Biochemist: A tryptophan sits in a loop at this binding site, which is otherwise mostly helical. The target is a DUF3489 domain-containing protein from Sphingomonadales, with this sequence: MTASPKTSATSAPPSKIEQVLALLGQEQGATLAEITELTGWLPHTARAALTGLRKKGHTITKGKRDKVTCYSISGQS

The starting design is an 82-residue minibinder: SSSFMDLSPKDRKIMEKIMGDIIKYIRRLRKRNGGKKFSKKEIRAIAREAFAVLLKQNGAVFLRGEGMEDAIEAIVEVFEDQ

Computed backbone of the complex, before any changes:
Amino acid sequence: MTASPKTSATSAPPSKIEQVLALLGQEQGATLAEITELTGWLPHTARAALTGLRKKGHTITKGKRDKVTCYSISGQS
Amino acid sequence: SSSFMDLSPKDRKIMEKIMGDIIKYIRRLRKRNGGKKFSKKEIRAIAREAFAVLLKQNGAVFLRGEGMEDAIEAIVEVFEDQ
Repeated sequence: MTASPKTSATSAPPSKIEQVLALLGQEQGATLAEITELTGWLPHTARAALTGLRKKGHTITKGKRDKVTCYSISGQS
Repeated sequence: SSSFMDLSPKDRKIMEKIMGDIIKYIRRLRKRNGGKKFSKKEIRAIAREAFAVLLKQNGAVFLRGEGMEDAIEAIVEVFEDQ
């Protein structure tokens, strides 16, 4: 017996934006390169998407991972 | 509620191309300016004027209200990282 969270996600693969959100939610976050590899976008496109996500209320933080800027999404922090 | 992330895949590709063209244009202007950096305010102004021209040329003026500001800030960030 499983309860679907909603019925709206039963048939479609995740959009590229949904995939980016999932990548950003990982403990280590994501570099710009990782986002571009996932999506096929150019780096400036990924930057614009991150700005759009911030505008929609997501808390996206910058950090460094081995001298490379990485981005993380936090639901509360 | 207009945001870059709300763009369709087709419209996102148009914006991606326009952004790339603007980045190249700003680089050329910087070279003509003896390599001196532009301020964030100057980059925003240059990018906004270039967007007006390029959206018109691509038949995509409606995108001005649908993610252009996010794209402009992304362009500013490109030149912050340089």

How do they meet?

Structural biologist: The binder's N-terminal loop and first and third helices lie against the target, mainly from that tryptophan, W41, through K56. Every structure and binding change we discuss is computed, not measured.

Biochemist: True or false: editing the binder with E16S and A71L would boost predicted affinity.

Structural biologist: False; it falls steeply. E16, in the first helix, rests against the target's L42 and T45 and hydrogen-bonds to the L42 backbone, H44 and T45. Serine still bonds to H44 and T45 but loses L42. In the third helix, L71 presses on the target's A48, which alanine only grazed, while the binder's M19 loses contact there. Lost reach or crowding could be responsible.

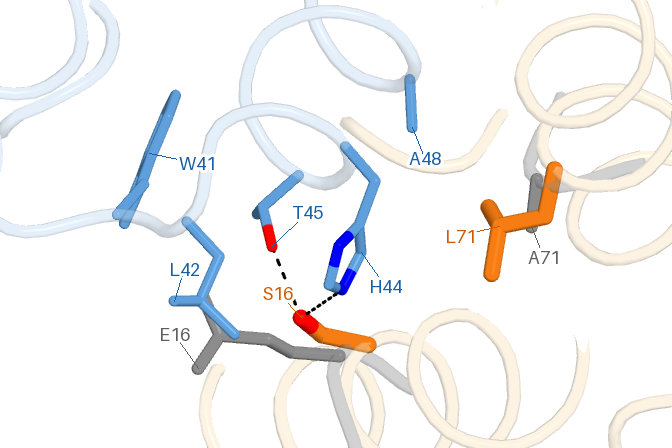
E16S and A71L near the target's W41, L42, H44, T45 and A48, with old side chains gray, new ones orange and target residues blue. Here and below, any dashes link polar atoms that lie close in one sampled model; only those that persist from model to model count as bonds in the text.

Biochemist: Up, down or flat: how does V78T affect modelled binding?

Structural biologist: Flat. Valine and the similarly shaped threonine both just brush the target's H44 and R47, so this third-helix position probably contributes little.

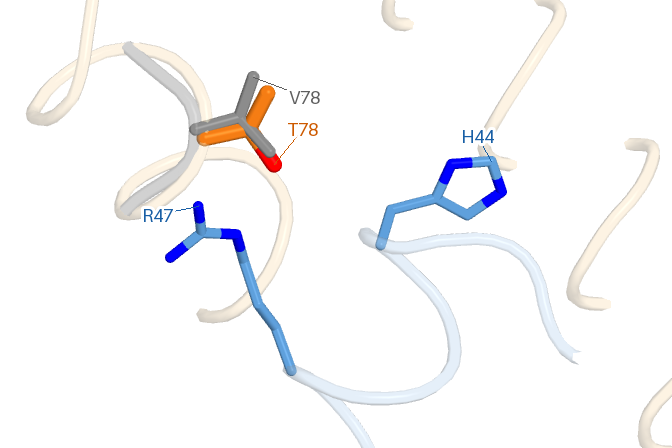
V78T beside the target's H44 and R47.

Biochemist: Which way do E16D and E69G shift predicted affinity?

Structural biologist: Downward. Aspartate keeps the charge and the hydrogen bonds to the target's H44 and T45, but it is shorter and loses L42. Position 69 only skims the target's K55, before and after. Lost reach is again plausible, although glycine could also loosen the third helix.

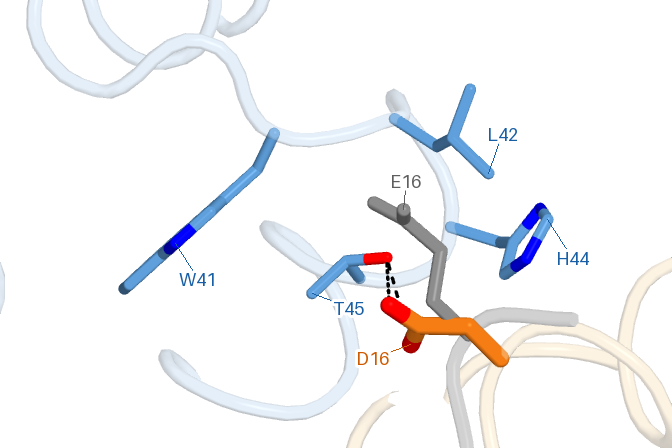
E16D with the target's W41, L42, H44 and T45.

Biochemist: Is the A71Q mutant predicted to bind more strongly?

Structural biologist: No, it appears far weaker, and cannot be placed reliably on the target. Since the leucine mutant also fared badly, I infer that there is little room between position 71 and the target's A48.

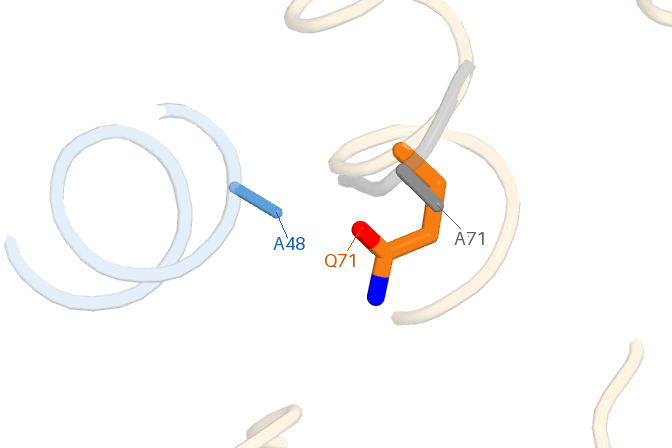
A71Q next to the target's A48.

Biochemist: True or false: E69R would raise computed affinity.

Structural biologist: False; it stays level. Either side chain hardly meets the target's K55, which may explain why reversing the charge is tolerated. The binder's E66 gains a salt bridge to that lysine, without evident benefit.

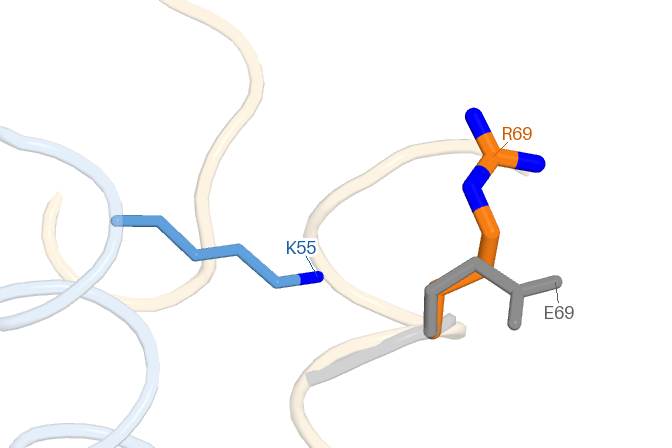
E69R near the target's K55.

Biochemist: Up, down or flat for predicted binding with E16M and D81E?

Structural biologist: Far down, with no dependable bound structure. Methionine cannot reproduce E16's side-chain hydrogen bonds, whereas glutamate keeps the charge that D81, near the binder's C-terminus, paired with the target's R47. I suspect position 16, but the edits are not separated.

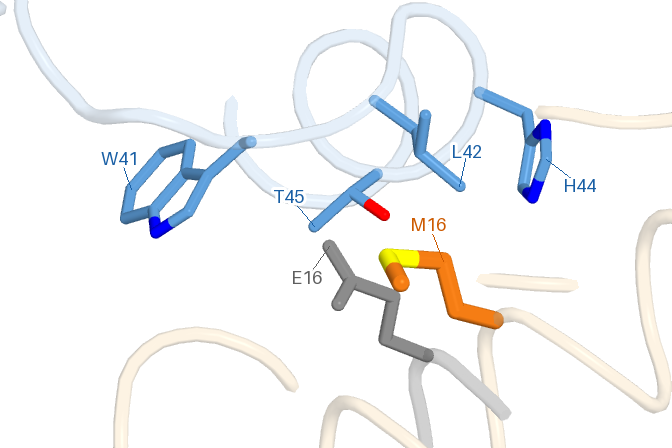
E16M alongside the target's W41, L42, H44 and T45.

Biochemist: In which direction do M5Y and D70L move expected affinity?

Structural biologist: Sharply downward, and the binder's placement becomes uncertain. M5, in the N-terminal loop, lay among the target's I17, G52, L53 and K56, where a tyrosine ring may not fit. D70, in the third helix, touched the target's T51 and formed a salt bridge with K55, which leucine cannot do. Either edit could account for it.

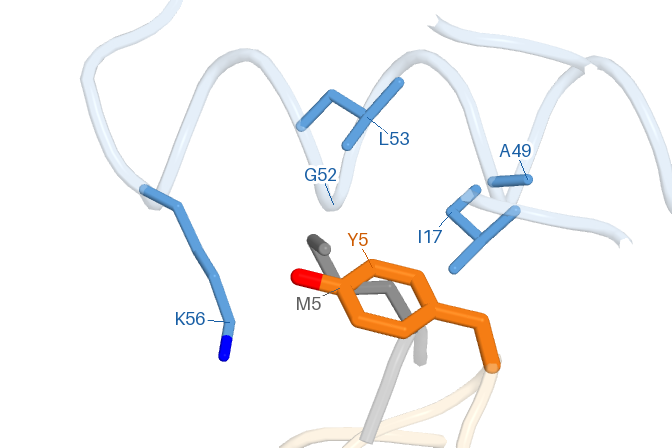
M5Y among the target's I17, A49, G52, L53 and K56.

Biochemist: Is the mutant with K40P and E66G predicted to bind more strongly?

Structural biologist: Yes, it appears to, and it becomes the running best, carrying both edits forward. Position 40, in the second helix, has no lasting target contact either way. E66 had none either, but G66 hydrogen-bonds through its backbone to the target's K55. The binder's E16 also settles against the target's H44, and D81 pairs with the target's K62. Glycine may allow a closer approach, though the proline could share the credit.

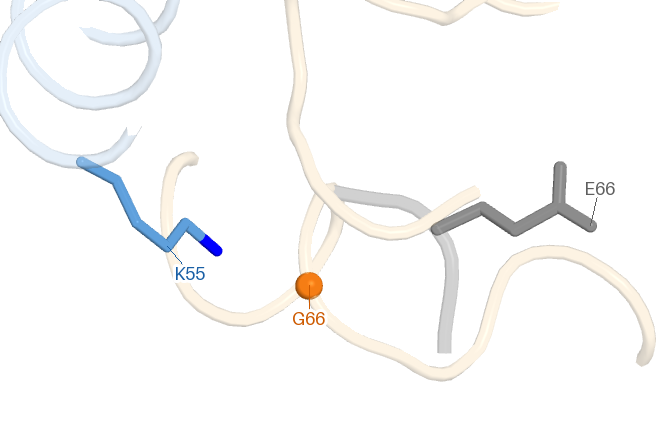
E66G near the target's K55, with the old binder laid onto the new pose.

Biochemist: True or false: adding M5A would boost predicted affinity.

Structural biologist: True, by a large margin, so this is now the running best. Alanine keeps the target's G52 and L53 but gives up I17 and K56, and the binder's S3 and D6 now lie against K56. The recent E16 contact with H44 and D81 bridge to K62 disappear. A methyl group probably lets the loop sit more snugly over the target's glycine.

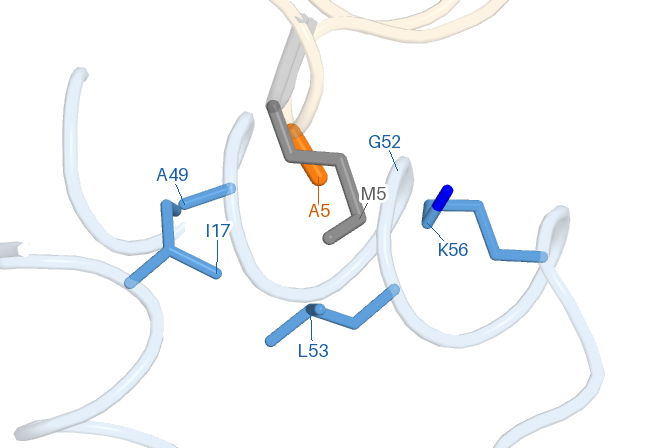
M5A with the target's I17, A49, G52, L53 and K56.

Biochemist: Up, down or flat: what does E77D do to computed binding?

Structural biologist: Flat. The shorter acid loses the salt bridge from the third helix to the target's R47 and only grazes R47 and T51, while the binder's V78 gains contact with the target's H44. Either the bridge is worth little or the new contact compensates.

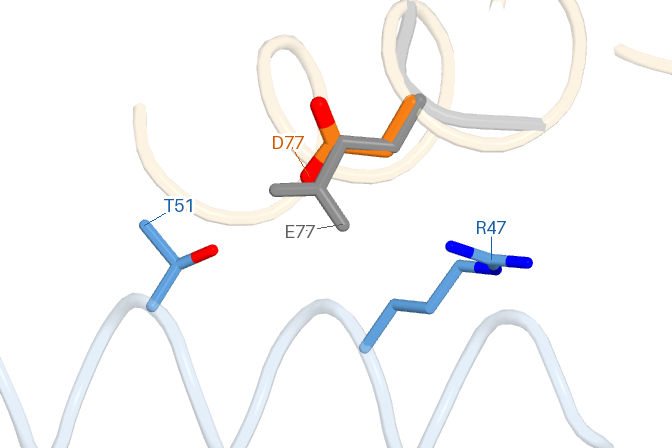
E77D beside the target's R47 and T51.

Biochemist: Which way does S2M shift predicted affinity?

Structural biologist: Neither way; it is likely unchanged. S2, at the binder's N-terminus, made a backbone hydrogen bond to the target's K55, and methionine makes no persistent contact. That bond seems dispensable.

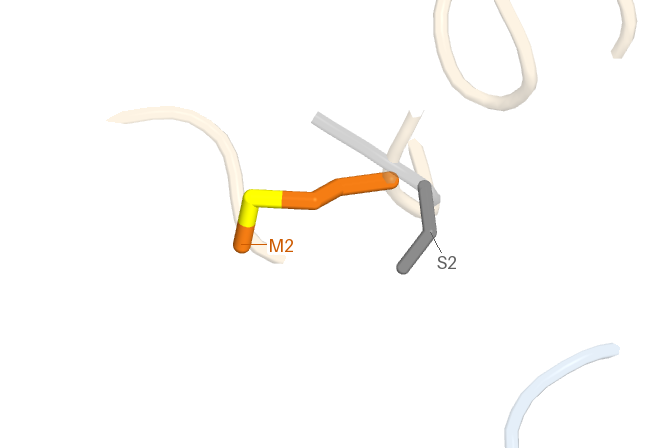
S2M, with no target residue close enough to draw.

Biochemist: Is the mutant with R12D and I23T predicted to bind more strongly?

Structural biologist: No, it appears much weaker, and no trustworthy complex emerges. Both positions are in the first helix, where R12 lay against the target's W41 and T45, and I23 against H44. Arginine's long, positive side chain suits an aromatic ring in a way aspartate cannot, and threonine offers less nonpolar surface than isoleucine. Either loss might matter.

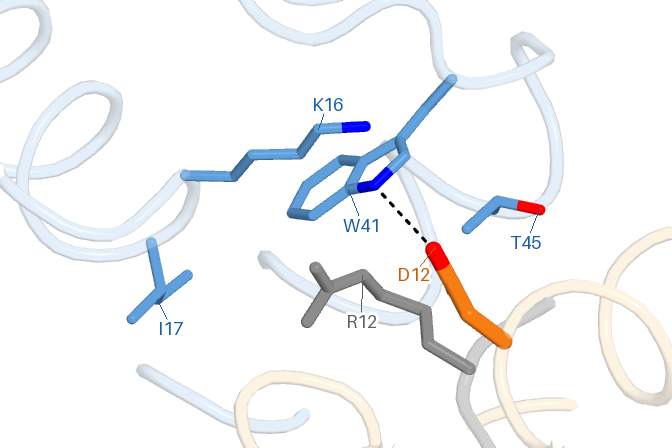
R12D near the target's K16, I17, W41 and T45.

Biochemist: True or false: A5L with R12N would increase modelled affinity.

Structural biologist: False; it drops heavily. Leucine adds contacts with the target's I17, A49 and K56, but the binder's S3 and D6 no longer nestle against K56, and F4 leaves the target's A49. Asparagine loses W41 and scarcely reaches T45. Leucine may prop the loop away, though the missing arginine could matter as much.

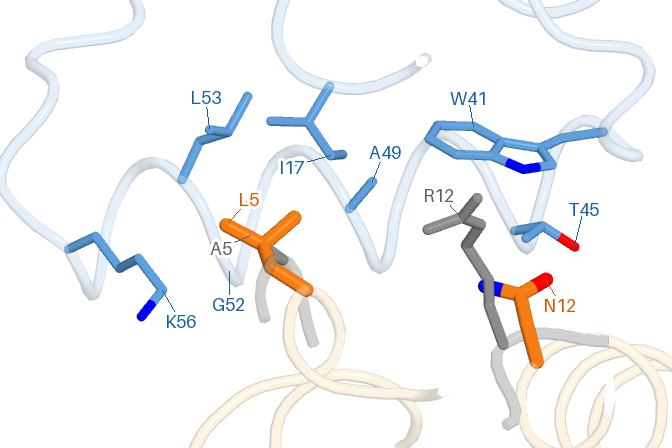
A5L and R12N with the target's I17, W41, T45, A49, G52, L53 and K56.

Biochemist: Up, down or flat for expected binding with F4W and A5S?

Structural biologist: Down. Tryptophan covers the target's T45, A48 and A49, as phenylalanine did. Serine loses G52 and L53 and merely brushes I17 and K56, while the binder's S3 loses its hydrogen bond to the G52 backbone. A hydroxyl may suit this nonpolar spot poorly, or the larger ring may displace the loop.

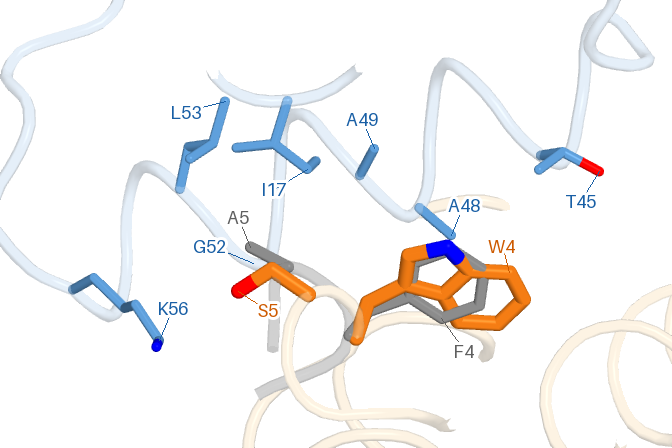
F4W and A5S with the target's I17, T45, A48, A49, G52, L53 and K56.

Biochemist: In which direction do K10R and I23L move predicted affinity?

Structural biologist: Neither; it stays about the same. Position 10, in the first helix, has no regular target contact with either residue. Leucine rests against the target's H44 as isoleucine did, so a similar nonpolar side chain seems to serve.

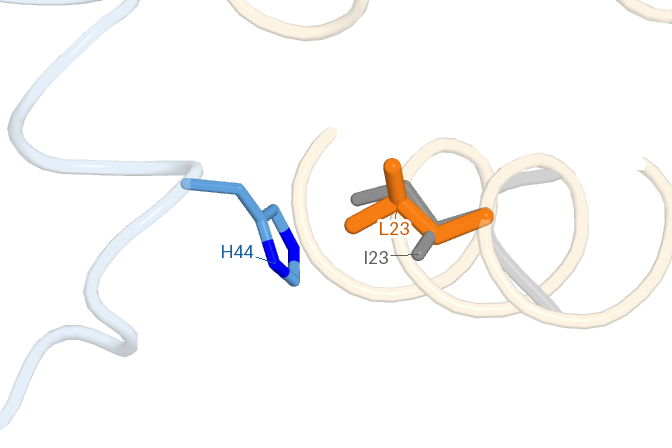
I23L against the target's H44.

Biochemist: Is the mutant with F4H and E16L predicted to bind more strongly?

Structural biologist: No, it appears far weaker, and its position on the target is unresolved. Histidine puts a more polar ring where F4 covered the target's T45, A48 and A49, and leucine lacks E16's hydrogen-bonding carboxylate. Both changes could hurt.

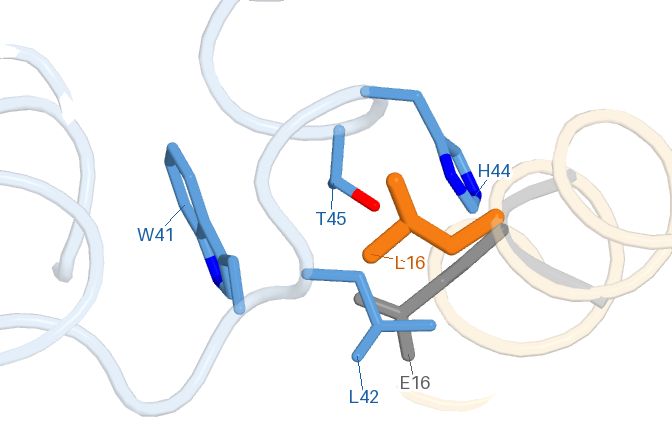
E16L near the target's W41, L42, H44 and T45, with the variant laid onto the earlier design's pose.

Biochemist: Which design comes out best overall?

Structural biologist: The one with M5A, K40P and E66G, which has a confidently modelled interface and is predicted to bind far better than the start: SSSFADLSPKDRKIMEKIMGDIIKYIRRLRKRNGGKKFSPKEIRAIAREAFAVLLKQNGAVFLRGGGMEDAIEAIVEVFEDQ

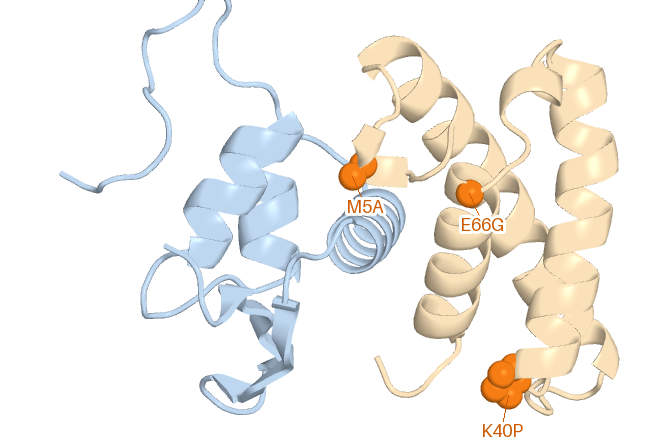
The final complex, with the target pale blue, the binder pale orange and side chains that differ from the start as orange spheres.

Biochemist: So what does this target want from a binder?

Structural biologist: Most clearly, the predictions favor small residues where the surfaces come close: alanine at binder position 5, over the target's G52 and L53, and at 71, beside A48. Glycine at 66, near the target's K55, is favored together with proline at 40.

They also favor keeping the binder's F4 on the target's T45, A48 and A49, R12 along W41, E16 reaching the L42 backbone and T45, and D70 paired with K55, although these were only edited in pairs. Position 23 accepts isoleucine or leucine against the target's H44. The binder's D6, M19 and A74 also line the interface but remain untested, while positions 2, 10, 69, 77 and 78 tolerate the edits tried.

The things to avoid appear to be bulk at 5 or 71, polar replacements at 4 or 5, a short side chain at 12, and a shorter or nonpolar one at 16.